Mutating a minibinder against a glutaredoxin domain-containing protein

The target was a glutaredoxin domain-containing protein from Chloroflexota.

Target sequence: MPHSRTTFIHQTTTKFWSAPKYLLQCMSCFDNEQGECVVMSKELVMYSRRGFCPFVNIAKRVLDQYDVTYREIFIDVDDAARDRVLEWTGFLSVPTFVVAQPGEMLPYREPLPLSEGVSPRGRNRDTMITEPNADELVDWLAQHKFIMANSVSKD

Starting binder: QSEEERRLIRRYLEEKAEELFRMAEEYRRQGDYIAILGVVRYFYSLIEAFPDFMDIFEEFLAKVRRLLQ

This is the structural model for those sequences.
Amino acid sequence: MPHSRTTFIHQTTTKFWSAPKYLLQCMSCFDNEQGECVVMSKELVMYSRRGFCPFVNIAKRVLDQYDVTYREIFIDVDDAARDRVLEWTGFLSVPTFVVAQPGEMLPYREPLPLSEGVSPRGRNRDTMITEPNADELVDWLAQHKFIMANSVSKD
Amino acid sequence: QSEEERRLIRRYLEEKAEELFRMAEEYRRQGDYIAILGVVRYFYSLIEAFPDFMDIFEEFLAKVRRLLQ
């Protein structure tokens, strides 16, 4: 890629989104002490809540089954995270999964838009999926290489 | 499946219903009826995951109908 700190692409700006935070994504490439370019994989971030949520429980069972590594952010104790989920989904919908750059908590690319009045549930928005059922989450995790495609159950 | 799990699910859905109704009230004040329909459709999709709790959705829907009168 591209100049990692230089923006080549115009980026969608919304009233509640800081578009620059989504602009520059690529497979990160940085030099180590030996001058070698090192590519880091994207990370899985789960916007969740500490209070009981049956959909978080469903998602965690899938994540446990496939031994998926993720970071969890709790919207019931982090107001900024709550506001982001509200802006992204139109609701306080958890779990909301995001594909992020290493160490980041925002989608590495703006998720596909969600029209007014359209439910966010289970919809594959590329870098984001909200309140998926088990099959939807497995497919989405495989799409983003968080699990191997050959480990996905088929009926 | 346990009675405790069922009680937790009911509490969660009741709390969600209250939250969503407050959103519907705000959309009503704004005159955004498409957004109100979106709230109703969203909550129905939550209840479909737990059909034993359809009574919660029916109460919610009755409140939205009154809001729209």

All structures and binding effects described here were predicted by computer, not measured in a laboratory.

The first design carried Ile34Phe, in the binder's second helix, and was predicted to bind far more loosely than the starting binder, which served as the reference. Ile34 had rested against the target's Glu116. With phenylalanine there was no reliable binding pose, perhaps because the rigid ring was too bulky beside that target loop.

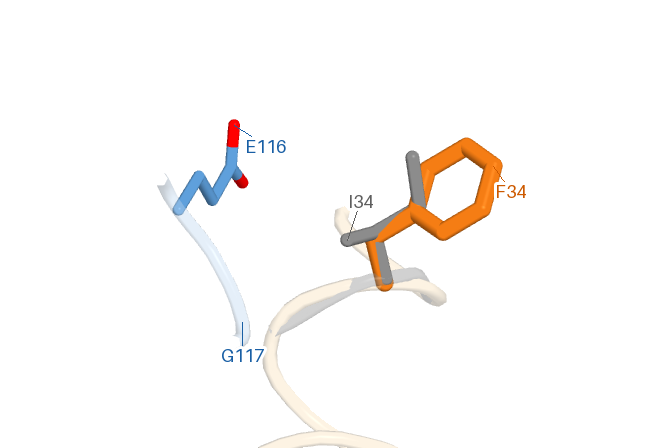
Ile34Phe laid onto the earlier pose, with the old side chain gray, the new one orange, and target Glu116 and Gly117 blue. Here and below, any dashes link polar atoms that lie close in one sampled model; only those that persist from model to model count as bonds in the text.

Our model suggested that Tyr42Pro, also in helix 2, severely hindered recognition. The tyrosine had touched target Phe91, Pro120, Arg121 and Glu131 and hydrogen-bonded to Ser93 and Glu131. Proline kept only Phe91, and the binder's Tyr12 and Val39 lost contacts too. Besides removing the aromatic ring and hydroxyl, proline probably strained the helix.

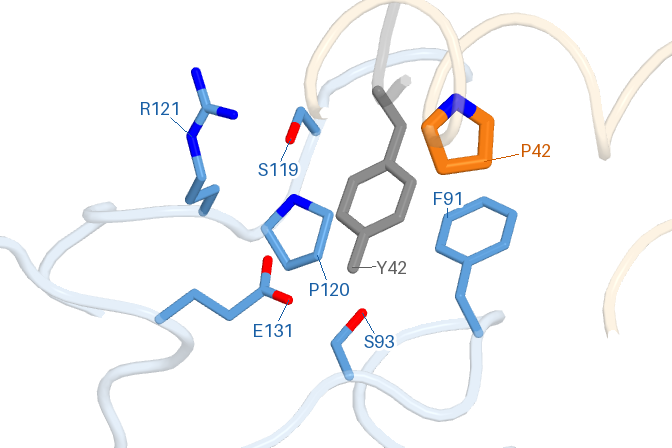
Tyr42Pro with target Phe91, Ser93, Ser119, Pro120, Arg121 and Glu131.

The binder bearing Phe50Gln, in the loop after helix 2, was predicted to stick far worse than the reference. Phe50 had covered Pro54 and Phe55 on a target helix, and the mutant had no dependable placement. A flexible, polar amide was presumably a poor partner for those nonpolar rings.

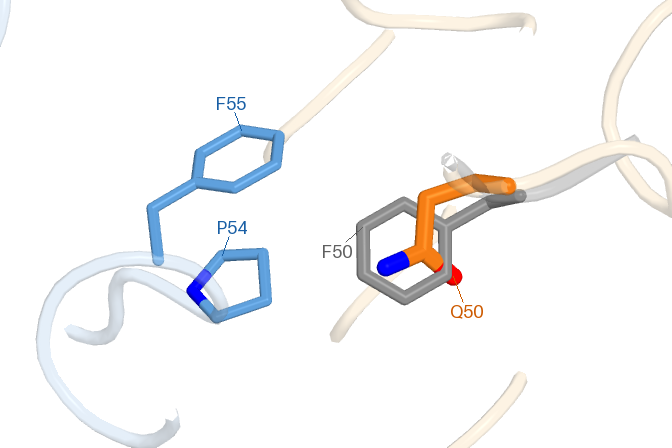
Phe50Gln laid onto the earlier pose, with target Pro54 and Phe55.

With Leu8Val, in helix 1, computed binding was far looser. Both side chains touched target Phe52, so the contacts did not explain the drop. Valine's shorter reach or its branching next to the backbone, which helices tolerate poorly, may have mattered.

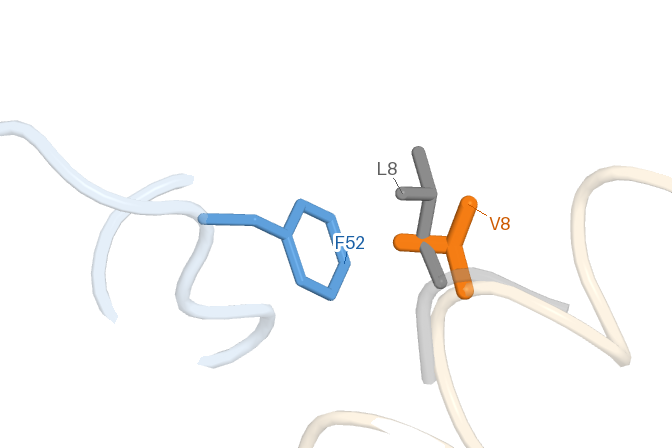
Leu8Val beside target Phe52.

The model indicated that Tyr42Ile hindered recognition. Isoleucine met target Phe91 and Ser119 but gave up Pro120, Arg121 and the hydrogen bonds, while the binder's Tyr12, Leu20 and Ala49 also lost contacts. Hydrophobicity alone apparently could not replace tyrosine's reach and hydroxyl.

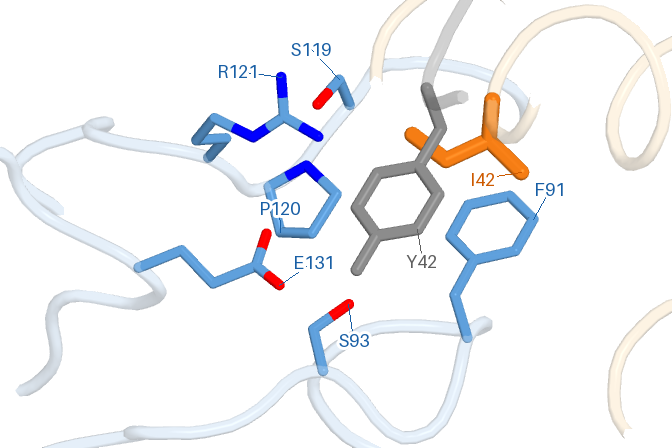
Tyr42Ile with target Phe91, Ser93, Ser119, Pro120, Arg121 and Glu131.

The design bearing Tyr12Arg, in helix 1, was expected to stick worse than the reference. Tyr12 had lain across target Phe52, Cys53, Pro54 and Phe55. In a different pose, arginine met target Phe91 and Ser119 and hydrogen-bonded to the Val118 backbone. The original, largely nonpolar patch probably suited a ring better than a charge.

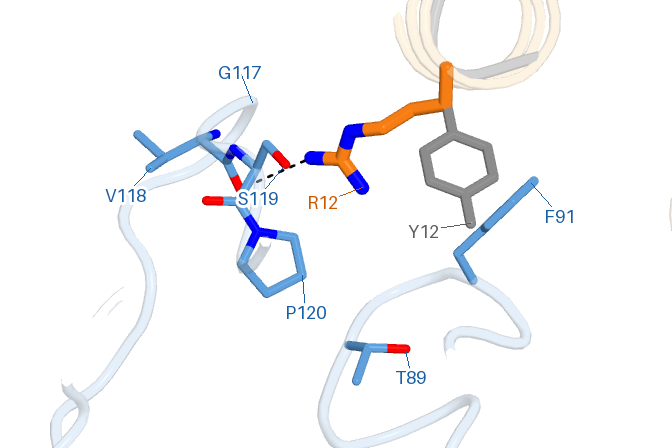
Tyr12Arg near target Phe91, Val118 and Ser119, with the old binder laid onto the new pose.

Phe50Tyr gave far looser predicted binding. The binder docked differently, and the loop residue that had covered target Pro54 and Phe55 now only grazed Gly90, Phe91 and Leu92. Together with the glutamine result, this suggested that the site disfavored a polar group even when the ring was kept.

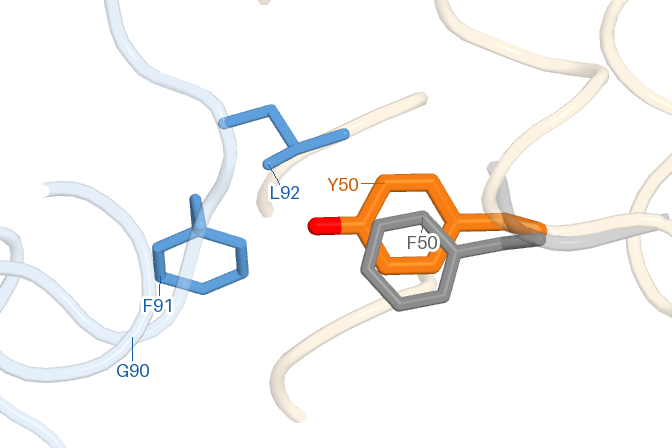
Phe50Tyr near target Gly90, Phe91 and Leu92, with the old binder laid onto the new pose.

According to the model, Leu46Val in helix 2 greatly hindered recognition. Leucine had leaned on target Phe55 and Arg121, whereas valine, in a changed pose, made no lasting contact. It may have been too short to reach across to those residues.

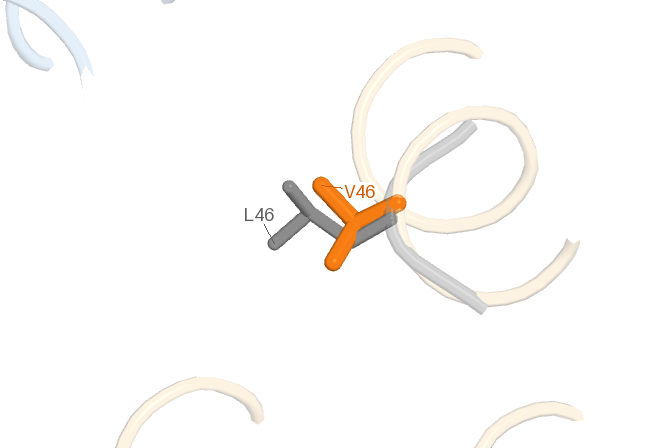
Leu46Val with the old binder laid onto the new pose and no target residue near enough to draw.

The binder with Leu8Phe was predicted to stick far worse than the reference. It adopted another pose, in which position 8 left target Phe52 for Phe91, Gly117, Val118 and Ser119. The ring may have been too large for the original site, and its new neighbors apparently did not make up for the move.

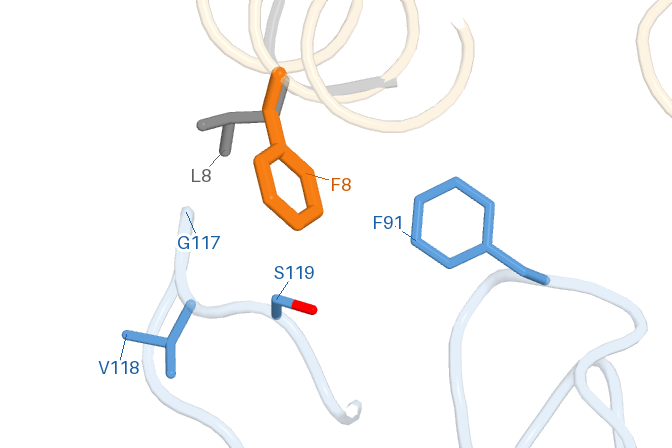
Leu8Phe near target Phe91, Gly117, Val118 and Ser119, with the old binder laid onto the new pose.

With Arg41Asn, in helix 2, modelled binding was far looser. Arginine had only brushed target Gly117, and asparagine held no consistent contact. The pose shifted, however, so that the binder's Lys16 and Glu19 lost their hold on target Leu92, and its Ser45 lost a hydrogen bond to target Arg121. Asparagine is shorter and less comfortable in a helix, and either property could have unsettled the fit.

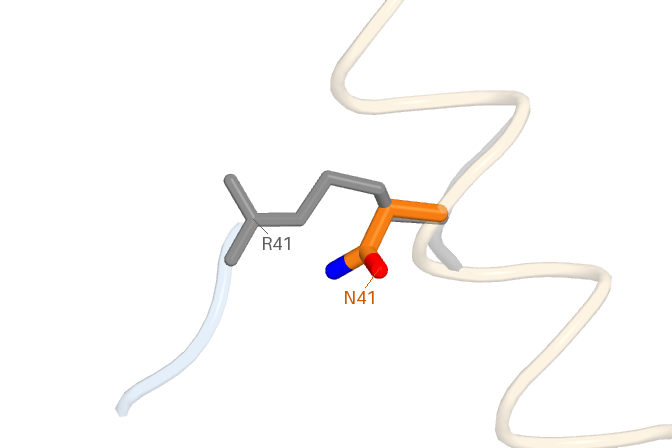
Arg41Asn with the old binder laid onto the new pose and no target residue close enough to show.

Our model suggested that Gly38Leu, in helix 2, strongly hindered recognition. Glycine had sat just within reach of target Phe91 and Gly117, while leucine ended up against Phe52 in a different pose. Having no side chain here probably let the helix approach the target closely.

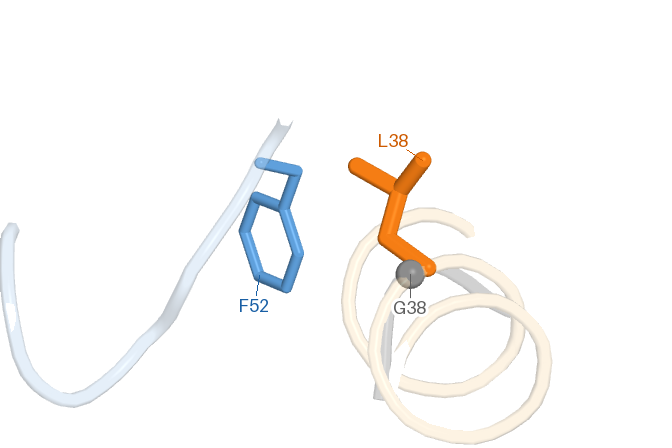
Gly38Leu beside target Phe52, with the old binder laid onto the new pose.

The design carrying Ala35Met, one helical turn earlier, was expected to stick far worse than the reference. Alanine had made glancing contact with target Glu116, but methionine lay against Phe52 in a rearranged complex. Its long side chain may not have fitted the original arrangement.

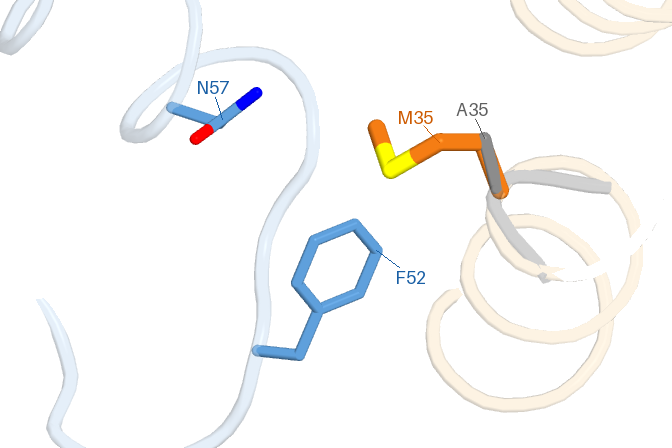
Ala35Met near target Phe52 and Asn57, with the old binder laid onto the new pose.

Leu46Lys gave tighter predicted binding than the reference. Lysine kept the contact with target Phe55 and traded the one with Arg121 for a salt bridge to Glu131. Nearby, the binder's Tyr42 stopped touching target Arg121, and Ser45 hydrogen-bonded to that arginine through backbone instead of side chain. Unlike valine, lysine probably had the length to lay its carbon chain along the ring while bringing a positive charge to the acid. This design became the reference.

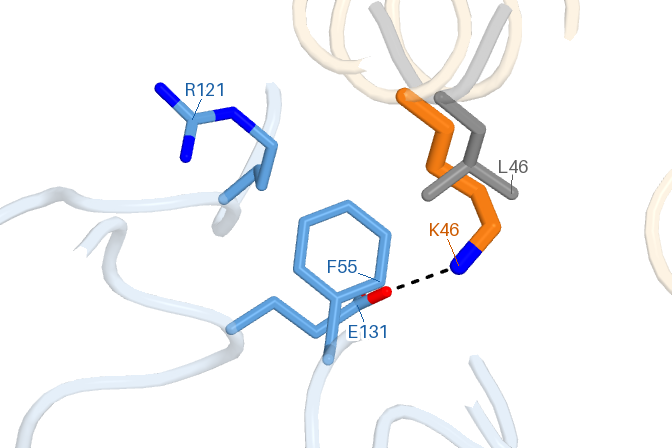
Leu46Lys with target Phe55, Arg121 and Glu131.

On that background, the model suggested that Ala35Leu enhanced recognition. Alanine had no persistent contact in the reference, whereas leucine settled against target Glu116. The binder's Tyr42 regained its contact with target Arg121 and Ser45 its side-chain hydrogen bond, although Lys46 now sat close to that arginine's like charge. Leucine may have filled the gap with a better shape than methionine, but methionine had been tried without Lys46, so the comparison was imperfect. The design with Leu46Lys and Ala35Leu became the reference.

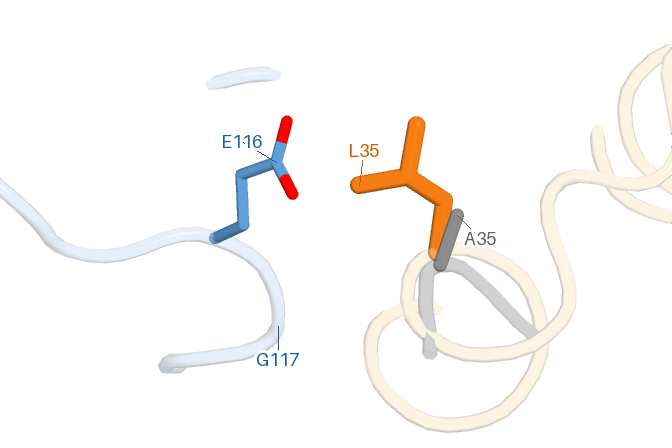
Ala35Leu beside target Glu116 and Gly117.

The binder bearing Phe50His was predicted to stick far worse than this reference. The pose changed, and position 50 left target Pro54 and Phe55 without finding a stable partner. Like glutamine and tyrosine, histidine brought polarity to a spot that seemed to prefer a purely nonpolar ring.

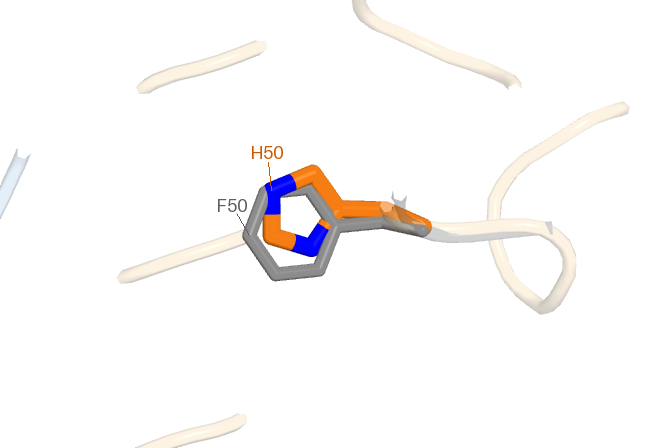
Phe50His with the old binder laid onto the new pose and no target residue within drawing range.

With Ser45Lys, in helix 2, computed binding was looser. The backbone hydrogen bond with target Arg121 survived, but the one made by the serine hydroxyl was lost. Another positive side chain near that arginine was probably unhelpful as well.

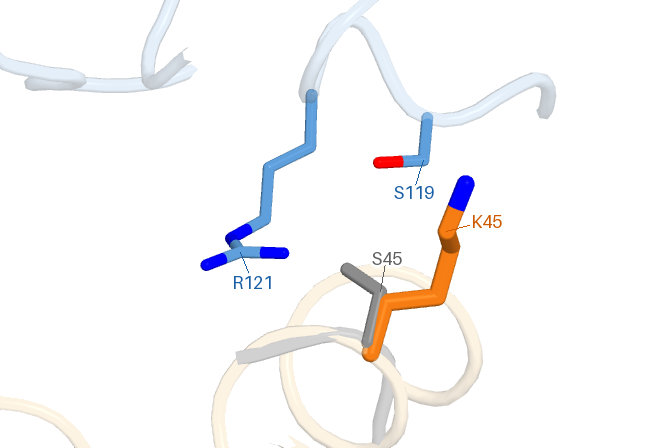
Ser45Lys with target Ser119 and Arg121.

The model indicated that Leu8Gln had little effect on recognition, and it was not kept. Glutamine lay against target Phe52 as leucine had. Given the valine and phenylalanine results, a roughly leucine-like size seemed to matter more here than hydrophobicity, although those mutations had been made in the starting binder.

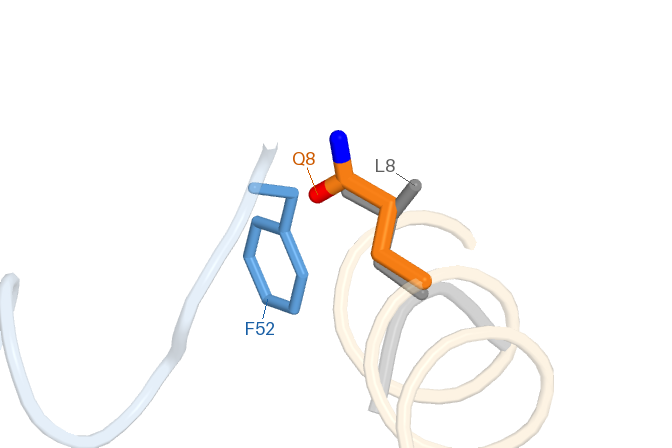
Leu8Gln beside target Phe52.

The design with Leu13Phe, in helix 1, was expected to stick about as well as the reference. Leucine had made no regular contact, while phenylalanine reached target Phe55. The binder's Ser45 moved its side-chain hydrogen bond from target Arg121 to Ser119, and Tyr42 lost its packing against target Ser93 and Arg121. Gains and losses may have cancelled, and the reference stayed as it was.

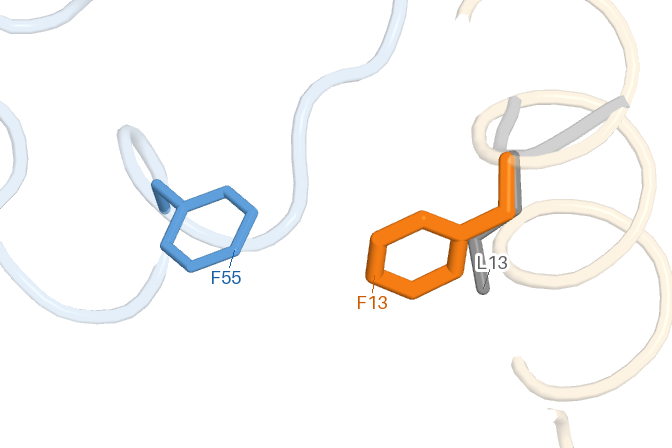
Leu13Phe beside target Phe55.

Leu35Ile gave far looser predicted binding. Isoleucine still touched target Glu116, but target Arg121 lost the Tyr42 contact and the Ser45 side-chain hydrogen bond that had returned with leucine, and it no longer sat close to the charge of Lys46. Branching next to the backbone may have nudged helix 2 enough to disturb contacts farther along it.

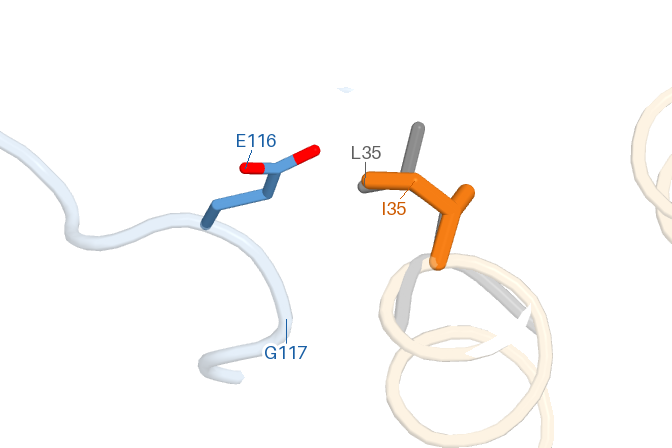
Leu35Ile beside target Glu116 and Gly117.

The best design overall combined Leu46Lys and Ala35Leu, and it was predicted to bind far better than the starting binder.

Final binder: QSEEERRLIRRYLEEKAEELFRMAEEYRRQGDYILILGVVRYFYSKIEAFPDFMDIFEEFLAKVRRLLQ

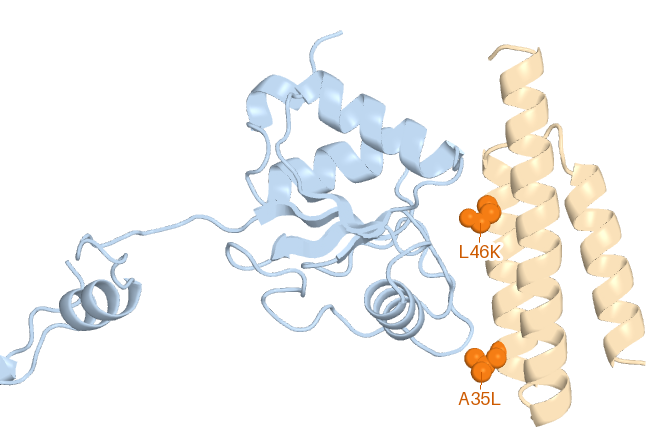
The final complex, with the target pale blue, the binder pale orange, and the side chains from Ala35Leu and Leu46Lys as orange spheres.

For this target, the predictions favored a binder that covered the nonpolar stretch from target Phe52 to Phe55 with aromatic rings, namely tyrosine at binder position 12 and phenylalanine at 50. Leucine or glutamine served at position 8. The binder's Ile9 and Ala49 added to that patch, its Leu20, Met23 and Val39 surrounded target Phe91, and its Lys16 and Glu19 met target Leu92, though none of those positions was varied.

Along helix 2, the predictions favored Tyr42 for its packing and its hydrogen bonds to target Ser93 and Glu131, a small hydroxyl at 45 for target Arg121, and a long, positive lysine at 46 spanning target Phe55 and Glu131. They also favored Ile34 and Leu35 against target Glu116, glycine at 38, and Arg41, which in the final complex hydrogen-bonded to the backbone of target Gly117. They disfavored polar groups at 50, a positive charge at 12 or 45, loss of the tyrosine at 42, asparagine at 41, methionine at 35, extra bulk at 8, 34 or 38, and side chains branched next to the backbone at 8, 35 or 46.